Engineer: How does a nanobody grip a site that mixes greasy side chains, a strand's polar backbone and acidic loop residues? The target is a bacterial anti-sigma factor antagonist.

Its sequence: MSFHTTLKINQRTAIITLLGELDANSAPLFQKEIEKTVAVNPDKLVLMMQKLDYMSSAGLRVLIFAKQKMGANVDICMVGLQEQVIDTLNKTGCNQGVILLDEYVEEQVFSS

The starting nanobody, our binder: EVQLVESGGGVVQPGGSLRLSCAASGFTISDYSMYWYRQAAGIERELIAAITSGGKPYYVDSVKGRFTISRDNSENTMYLQMNSLRAEDTGLYYCARDKYPGFFSGGSLKYLGSWGQGTLVTVSS

Structure prediction before any mutation:
């Protein structure tokens, strides 16, 4: 299945959309969008994943890279995850501290 | 079996304080994000506070500065310290747990896994 990804920056929020299958062939495309996101130093990264059908270890490594480069001060949201992708993330522990949303609305995130 | 049991509710005068407890069994409390909800008569349950699996607290504006969510991992228990109570704080208070470990759902009903039965808080003179 073809992979497609886009990046949108709205003020301090980066929104990356992921469609199809995130595998070793497509992971570099996702990593490029993550690198652009890191460069603008956002407060929040929103991953739109409703149509992401599969994630390999290569995709997980890009997620780990993103978490490391952005640090604890950047909120990472994953939107519309399919159950098989949730199961993969739970098994690896890559989901620690990640915000899980059914749909994206700007005001779902609470303040401390 | 996962169980959540709230306690510590009661009757208190305006300006008073209560501490609620949510005793958890069947899972390790620090692996999950957890929540306090309240339900006033005739309305839907509302989220009031959350604590992530990593221990980060969140509050809605109406309770910020008055309520403190916390947990004691050795007791496997979550707490809600409620200070400066008002009549509008009256309601049935529930604790809840996210369905999946590690994630923070923000209290989305789709991603909540378990609820307690509630403890009643009444703020009146």
């Amino acid at each position: 299945m073809s992979f497609h990804t886009t990046l949108k920056i709205n003020q301090r929020t980066a929104i990356i959309t992921l469609l199809g299958e995130l595998d070793a062939n497509s992971a570099p495309l996702f990593q490029k969008e993550i690198e652009k996101t890191v460069a603008v130093n956002p407060d929040k990264l929103v991953l739109m994943m409703q149509k992401l059908d599969y994630m390999s270890s290569a995709g997980l490594r890009v997620l780990i890279f993103a978490k490391q480069k952005m640090g604890a001060n950047v909120d990472i949201c994953m939107v519309g995850l399919q159950e098989q992708v949730i199961d993969t993330l739970n098994k690896t522990g890559c989901n620690q501290g990640v915000i899980l949303l059914d749909e994206y609305v700007e005001e779902q995130v609470f303040s401390s | 079996e996962v169980q959540l049991v709230e306690s510590g509710g009661g009757v208190v005068q305006p300006g008073g304080s209560l501490r609620l407890s949510c005793a958890a069994s069947g899972f390790t409390i620090s692996d999950y994000s957890m929540y306090w909800y309240r339900q006033a008569a005739g309305i839907e349950r509302e989220l009031i506070a959350a604590i992530t699996s990593g221990g980060k607290p969140y509050y809605v504006d109406s309770v910020k500065g008055r309520f403190t969510i916390s947990r004691d991992n050795s007791e496997n228990t979550m707490y809600l310290q409620m200070n400066s109570l008002r009549a509008e704080d009256t309601g049935l208070y529930y604790c809840a747990r996210d369905k999946y470990p590690g994630f923070f759902s923000g209290g989305s009903l789709k991603y909540l896994g378990s609820w307690g039965q509630g403890t009643l808080v009444t703020v009146s003179s």

Analyst: It has to cover nonpolar surface while giving any buried polar groups a partner. The structures and outcomes here are all computed predictions of the interface, not measurements. Numbering runs sequentially along each chain, with no antibody scheme.

Engineer: What is your verdict on F103N, in the binder's CDR3 loop: a help, a hindrance, or neither?

Analyst: A large predicted hindrance. Binder F103 nestles among target L81, L89, N95, V98 and L100, whereas the asparagine candidate has no reliable bound position. A small polar amide probably cannot replace a ring in that mostly hydrophobic pocket.

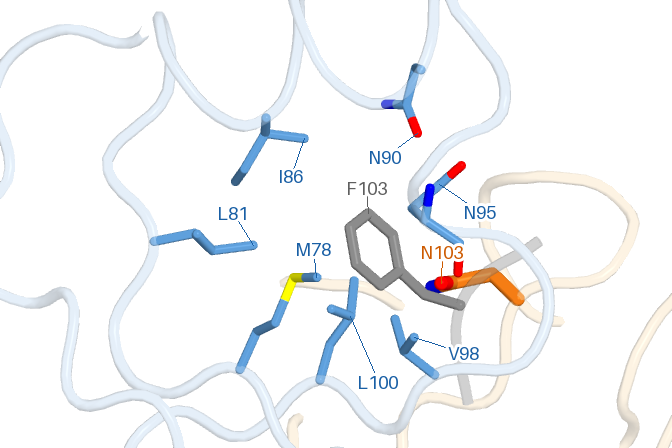
F103N near target L81, V98 and L100, with the old side chain gray, the new one orange and target residues blue. In every panel, a dashed line is a polar contact in that particular model; the discussion ignores those that don't recur across predictions.

Engineer: Does predicted binding get worse or better with S105V?

Analyst: Worse, most likely. This CDR3 serine only grazes target L100, and with valine the placement of the binder becomes uncertain. A branched side chain may fit poorly at this point in the loop.

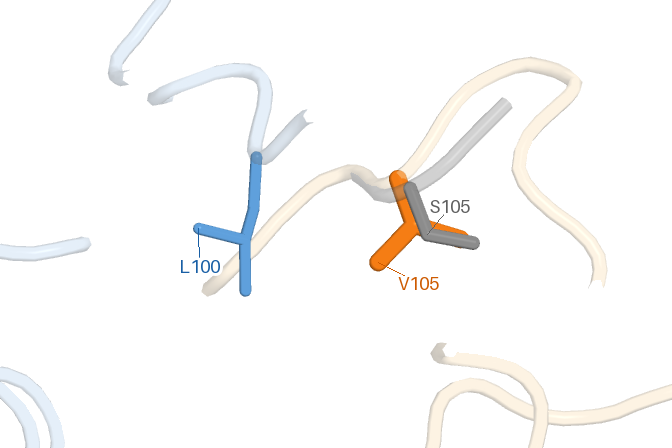
S105V beside target L100.

Engineer: I'm deciding whether to order G106E. Is it expected to bind better or worse?

Analyst: Far better in the prediction, so it becomes the current lead. The CDR3 glycine hardly reaches target F110, while glutamate lies against target I99. Its methylene groups plausibly cover that hydrophobic strand residue while the charged tip stays in water.

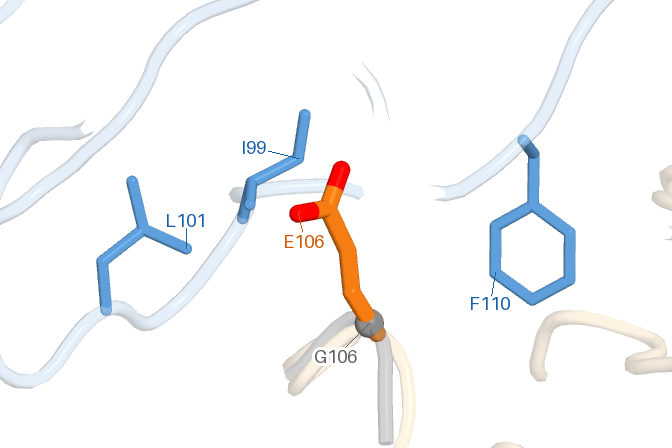
G106E with target I99, L101 and F110.

Engineer: Does F104M make the current lead less effective?

Analyst: Yes, far less, as modelled. Both residues at this CDR3 position form backbone hydrogen bonds with the backbone of target V98 and L100, and both touch target F110. With the partners unchanged, I can only infer that a flat, rigid ring fits better than a flexible chain.

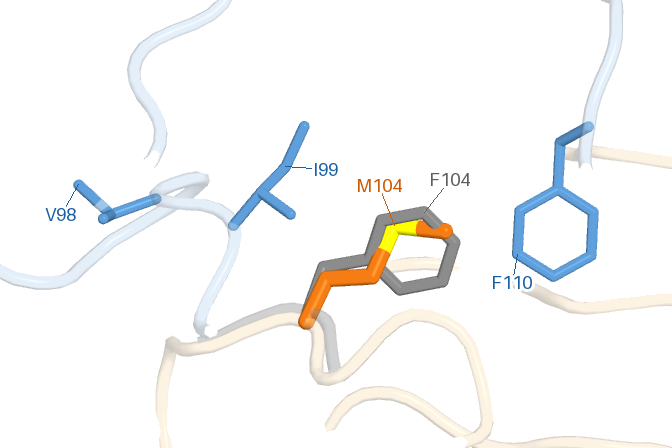
F104M with target V98, I99 and F110.

Engineer: In what direction, if any, would S108R move binding?

Analyst: It is predicted to stay about level, so the mutation is not kept. The CDR3 serine has no lasting contact, and arginine reaches target L101. However, binder K110 loses its salt bridge to target D102, which may cancel the gain.

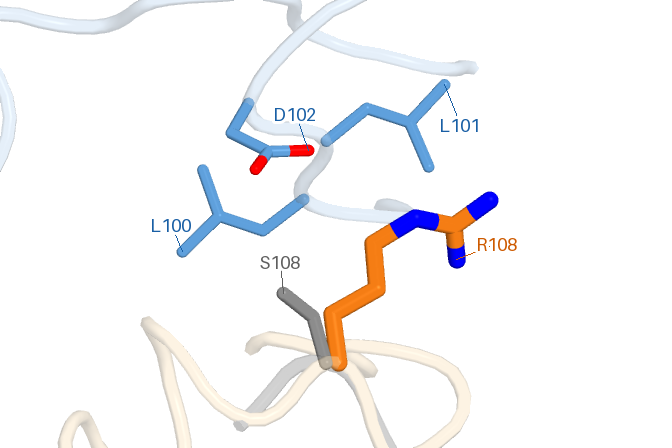
S108R with target L100, L101 and D102.

Engineer: Would swapping the current lead for the Y111N candidate be an improvement?

Analyst: No, a large predicted setback. Binder Y111, in CDR3, rests across target L100, L101 and D102, and with asparagine no convincing complex emerges. The short amide presumably cannot cover the same stretch.

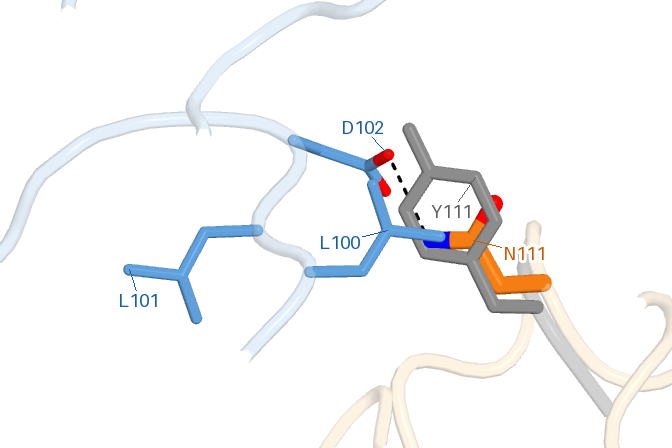
Y111N with target L100, L101 and D102.

Engineer: Is F104V a help, a hindrance, or neither?

Analyst: A major hindrance, by prediction. Valine retains the backbone bonds to target V98 and L100 and the contact with target F110, and it also touches target I99. Those contacts don't explain the drop, though as with methionine the aromatic ring is gone.

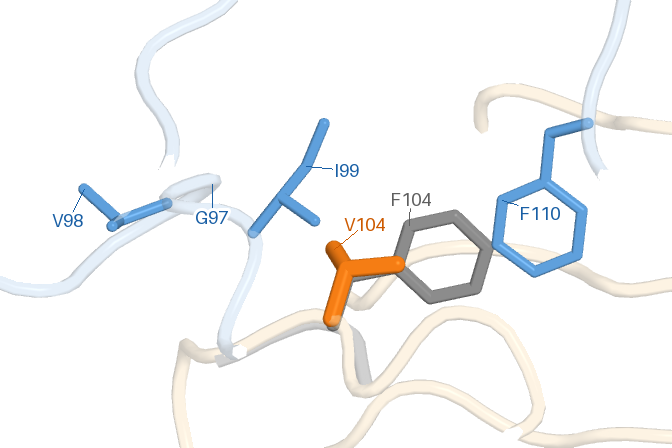
F104V with target G97, V98, I99 and F110.

Engineer: Does binding get worse or better with S105M?

Analyst: The prediction is much worse. Methionine presses against target L100, which serine only brushes. Since valine also fares badly, this position may need a small or polar residue more than it needs extra hydrophobic contact.

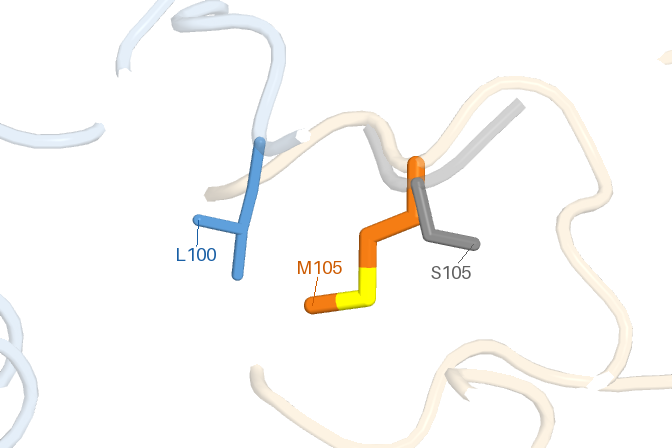
S105M beside target L100.

Engineer: If I order G113D, should I expect better or worse binding than the current lead?

Analyst: Worse; predicted binding drops. Neither residue, near the end of CDR3, holds a contact with the target, so the interface offers no explanation. Aspartate might disturb the loop's shape.

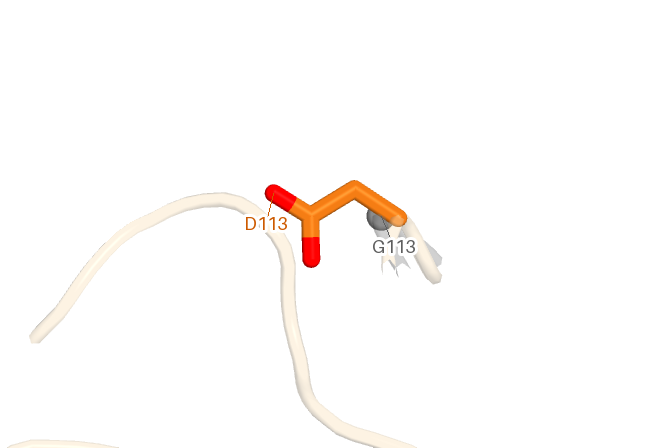
G113D, with no target residue close enough to be drawn.

Engineer: Does F104L render the binder less effective?

Analyst: Yes, it is predicted to be far less effective. Phenylalanine pairs its backbone with target V98 and L100 and meets target F110, but the leucine candidate cannot be placed with confidence. Taken with methionine and valine, this suggests that hydrophobicity alone is not enough here.

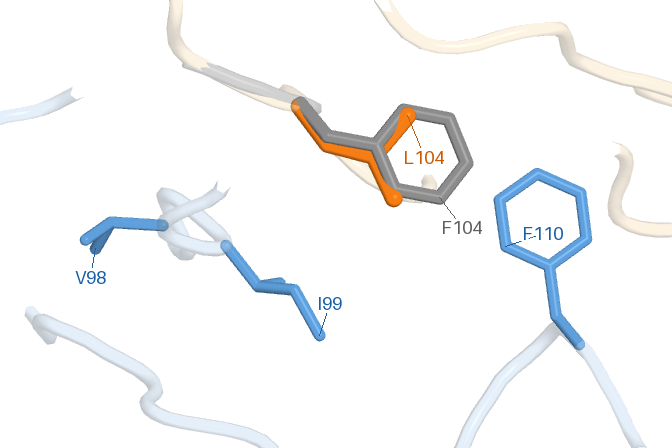
F104L with target V98, I99 and F110.

Engineer: Which way, if any, would Y58R in CDR2 move binding?

Analyst: Upward, as modelled, and it joins G106E in the current lead. Tyrosine and arginine both lean on target F110, so the contacts leave the gain unexplained. An attraction between arginine's positive charge and the aromatic face is one possibility.

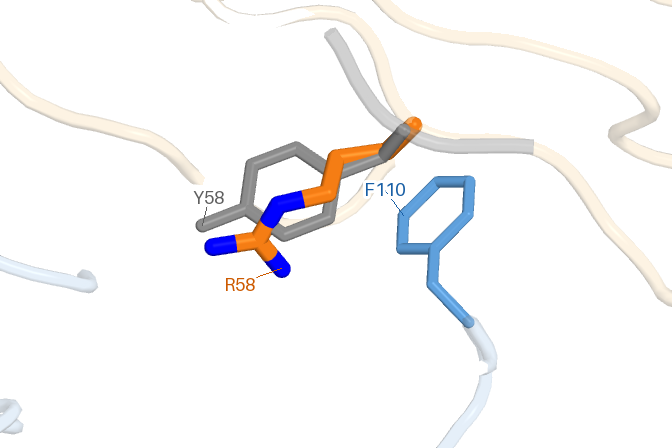
Y58R beside target F110.

Engineer: Would trading the current lead for the P101H candidate improve things?

Analyst: No, it's a lateral change in the prediction, and proline stays. This CDR3 proline makes a backbone hydrogen bond to target N95. Histidine keeps it and adds packing and hydrogen bonds with N90 on a target helix. Those gains may be offset by stripping water from polar groups or losing proline's rigidity.

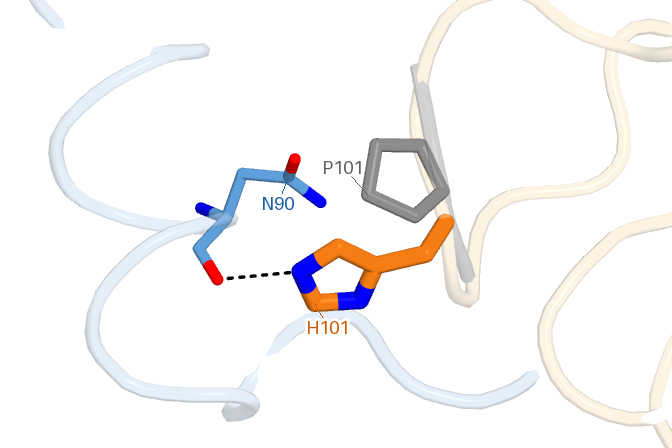
P101H beside target N90.

Engineer: What's your verdict on Y111W?

Analyst: A predicted hindrance. Tyrosine lies along target L100, L101 and D102, while tryptophan sits against target I86 and L100 and hydrogen-bonds to target D102. Binder Y100 also loses its contact with target L100. The larger ring seems to upset the local fit, so tyrosine may suit this space better than either a bigger or a smaller residue.

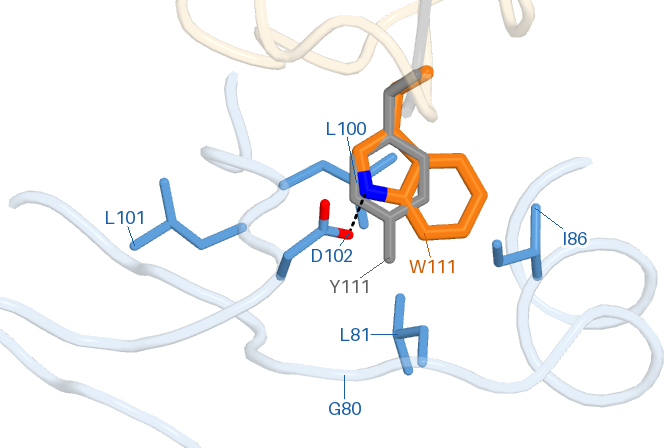
Y111W with target I86, L100, L101 and D102.

Engineer: Is binding expected to get worse or better with G102P?

Analyst: Far worse, the prediction says. Binder G102, in CDR3, shares a backbone hydrogen bond with target G97, and with proline there is no dependable docked arrangement. Proline lacks an amide hydrogen and restricts backbone angles, either of which could spoil that pairing.

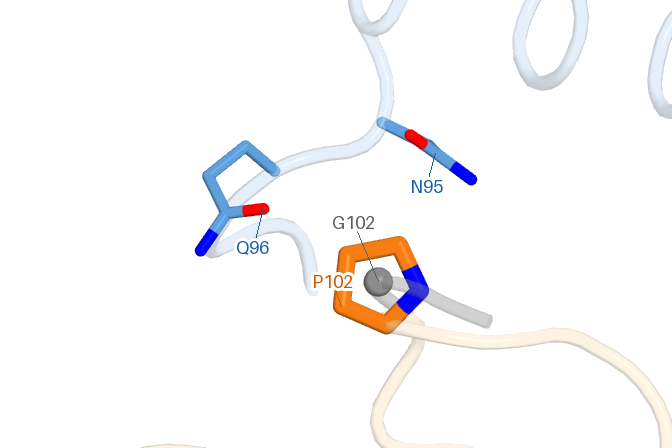
G102P with target N95 and Q96.

Engineer: I'm considering ordering E106I. How does it compare with the current lead?

Analyst: Predicted binding drops sharply. Glutamate now contacts target I99 and F110. Isoleucine keeps both, reaches target L101 and adds a backbone bond with target L100. Other contacts appear too, including a hydrogen bond from binder Y100 to target D87. Yet binder Y100 leaves target L100, and binder F103 trades target L81 for I86, so the new contacts may come at the cost of how these rings sit.

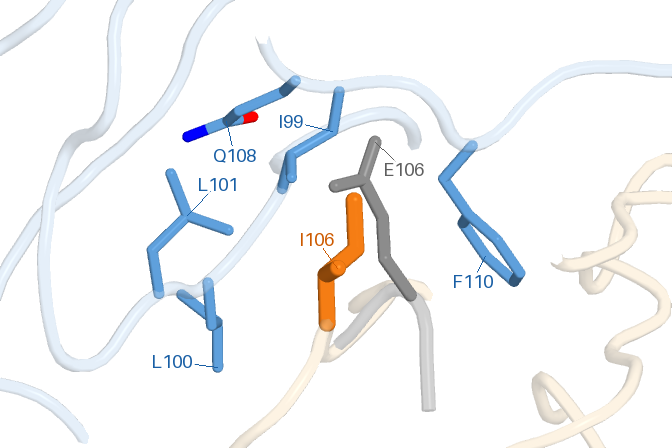
E106I with target I99, L100, L101 and F110.

Engineer: Does S108R, now on top of Y58R and G106E, make the binder less effective?

Analyst: No, more effective by prediction, and this candidate becomes the current lead. Where serine has no stable partner, arginine lies against target L101, forms a salt bridge with target D102 and hydrogen-bonds to the backbone of target E103. Binder K110 gives up target D102 as before, but this time arginine takes over the bridge, which may explain the different outcome. Elsewhere, binder D61 gains a backbone bond to target S111, and binder V60 loses touch with target F110.

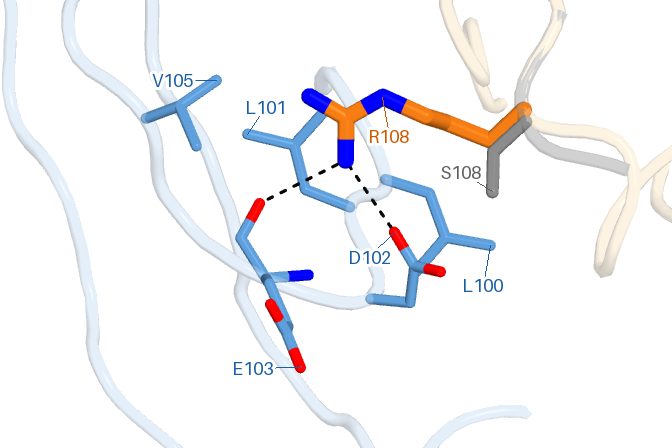
S108R with target L101, D102 and E103.

Engineer: In what direction would E106V move binding?

Analyst: Steeply downward, as computed. Glutamate covers target I99 and F110, whereas valine shifts to target V109 and F110. Binder F104 also loses target I99, and the contacts around target S111 rearrange. Like isoleucine, valine is uncharged and branches close to the backbone, which may seat the loop differently.

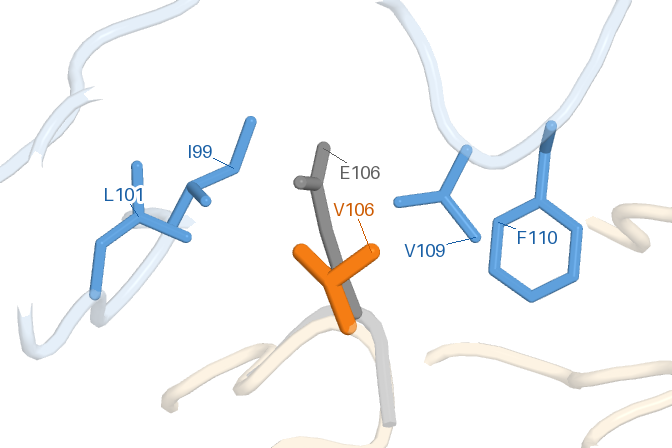
E106V with target I99, V109 and F110.

Engineer: Would switching to the A50V candidate improve our hit?

Analyst: No, the modelled setback is large. Both residues at this CDR2 position touch target F110, but with valine, binder E106 loses that ring and binder D61 loses its backbone bond to target S111. The extra bulk probably nudges the target's tail out of place.

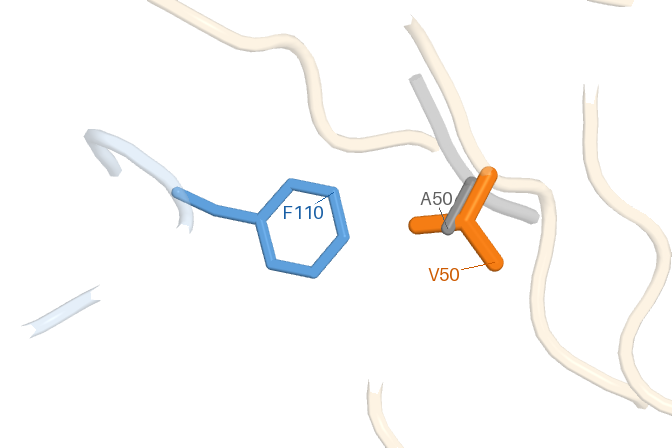
A50V beside target F110.

Engineer: Is E106G a help, a hindrance, or neither?

Analyst: A large hindrance in the prediction. Restoring glycine replaces packing against target I99 and F110 with a faint touch on the latter. Binder F104 loses target I99, and binder D61 and K64 lose contacts with target S111. Glutamate therefore appears to support the interface beyond its own contacts.

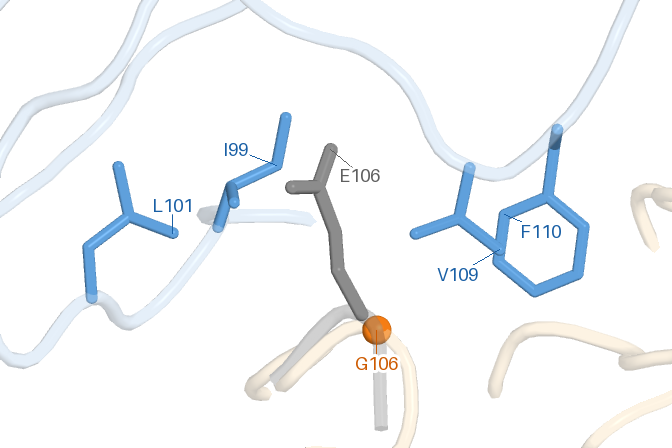
E106G with target I99, L101, V109 and F110.

Engineer: Which candidate comes out best overall?

Analyst: The one carrying Y58R, G106E and S108R. It is predicted to bind far better than the starting nanobody, and its interface is modelled with confidence.

Its sequence: EVQLVESGGGVVQPGGSLRLSCAASGFTISDYSMYWYRQAAGIERELIAAITSGGKPRYVDSVKGRFTISRDNSENTMYLQMNSLRAEDTGLYYCARDKYPGFFSEGRLKYLGSWGQGTLVTVSS

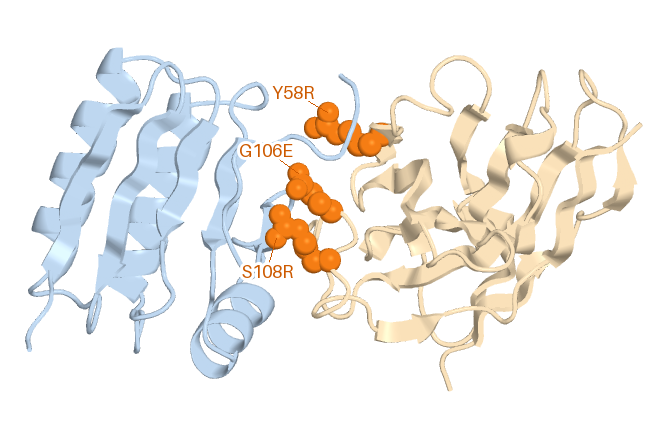
The whole final complex, with the target pale blue, the binder pale orange and the side chains from Y58R, G106E and S108R as orange spheres.

Engineer: So what does this target want from a binder?

Analyst: The predictions favor a CDR3 that pairs backbone with backbone and sets aromatic rings on the hydrophobic surface alongside. Binder G102 and F104 bond to target G97, V98 and L100. Binder F103 fills the pocket around target L81 and L89, binder Y100 meets target I86 and L100, and binder Y111 covers target L100 through D102.

They also favor long, charged side chains that can pack with their stems: binder E106 against target I99 and F110, and binder R108 across target L101 to acidic D102, though that arginine helps only in the candidate that already has Y58R. On the target's tail, F110 is further enclosed by binder L47, A50, R58 and F104, while binder Y59, D61 and K64 hold target S111 and S112.

In the binder, the predictions argue against replacing the rings at 103, 104 and 111, putting proline at 102 or aspartate at 113, enlarging A50 or S105, and exchanging E106 for glycine or a branched hydrophobic residue. They favor keeping the fit of this core over simply adding contacts.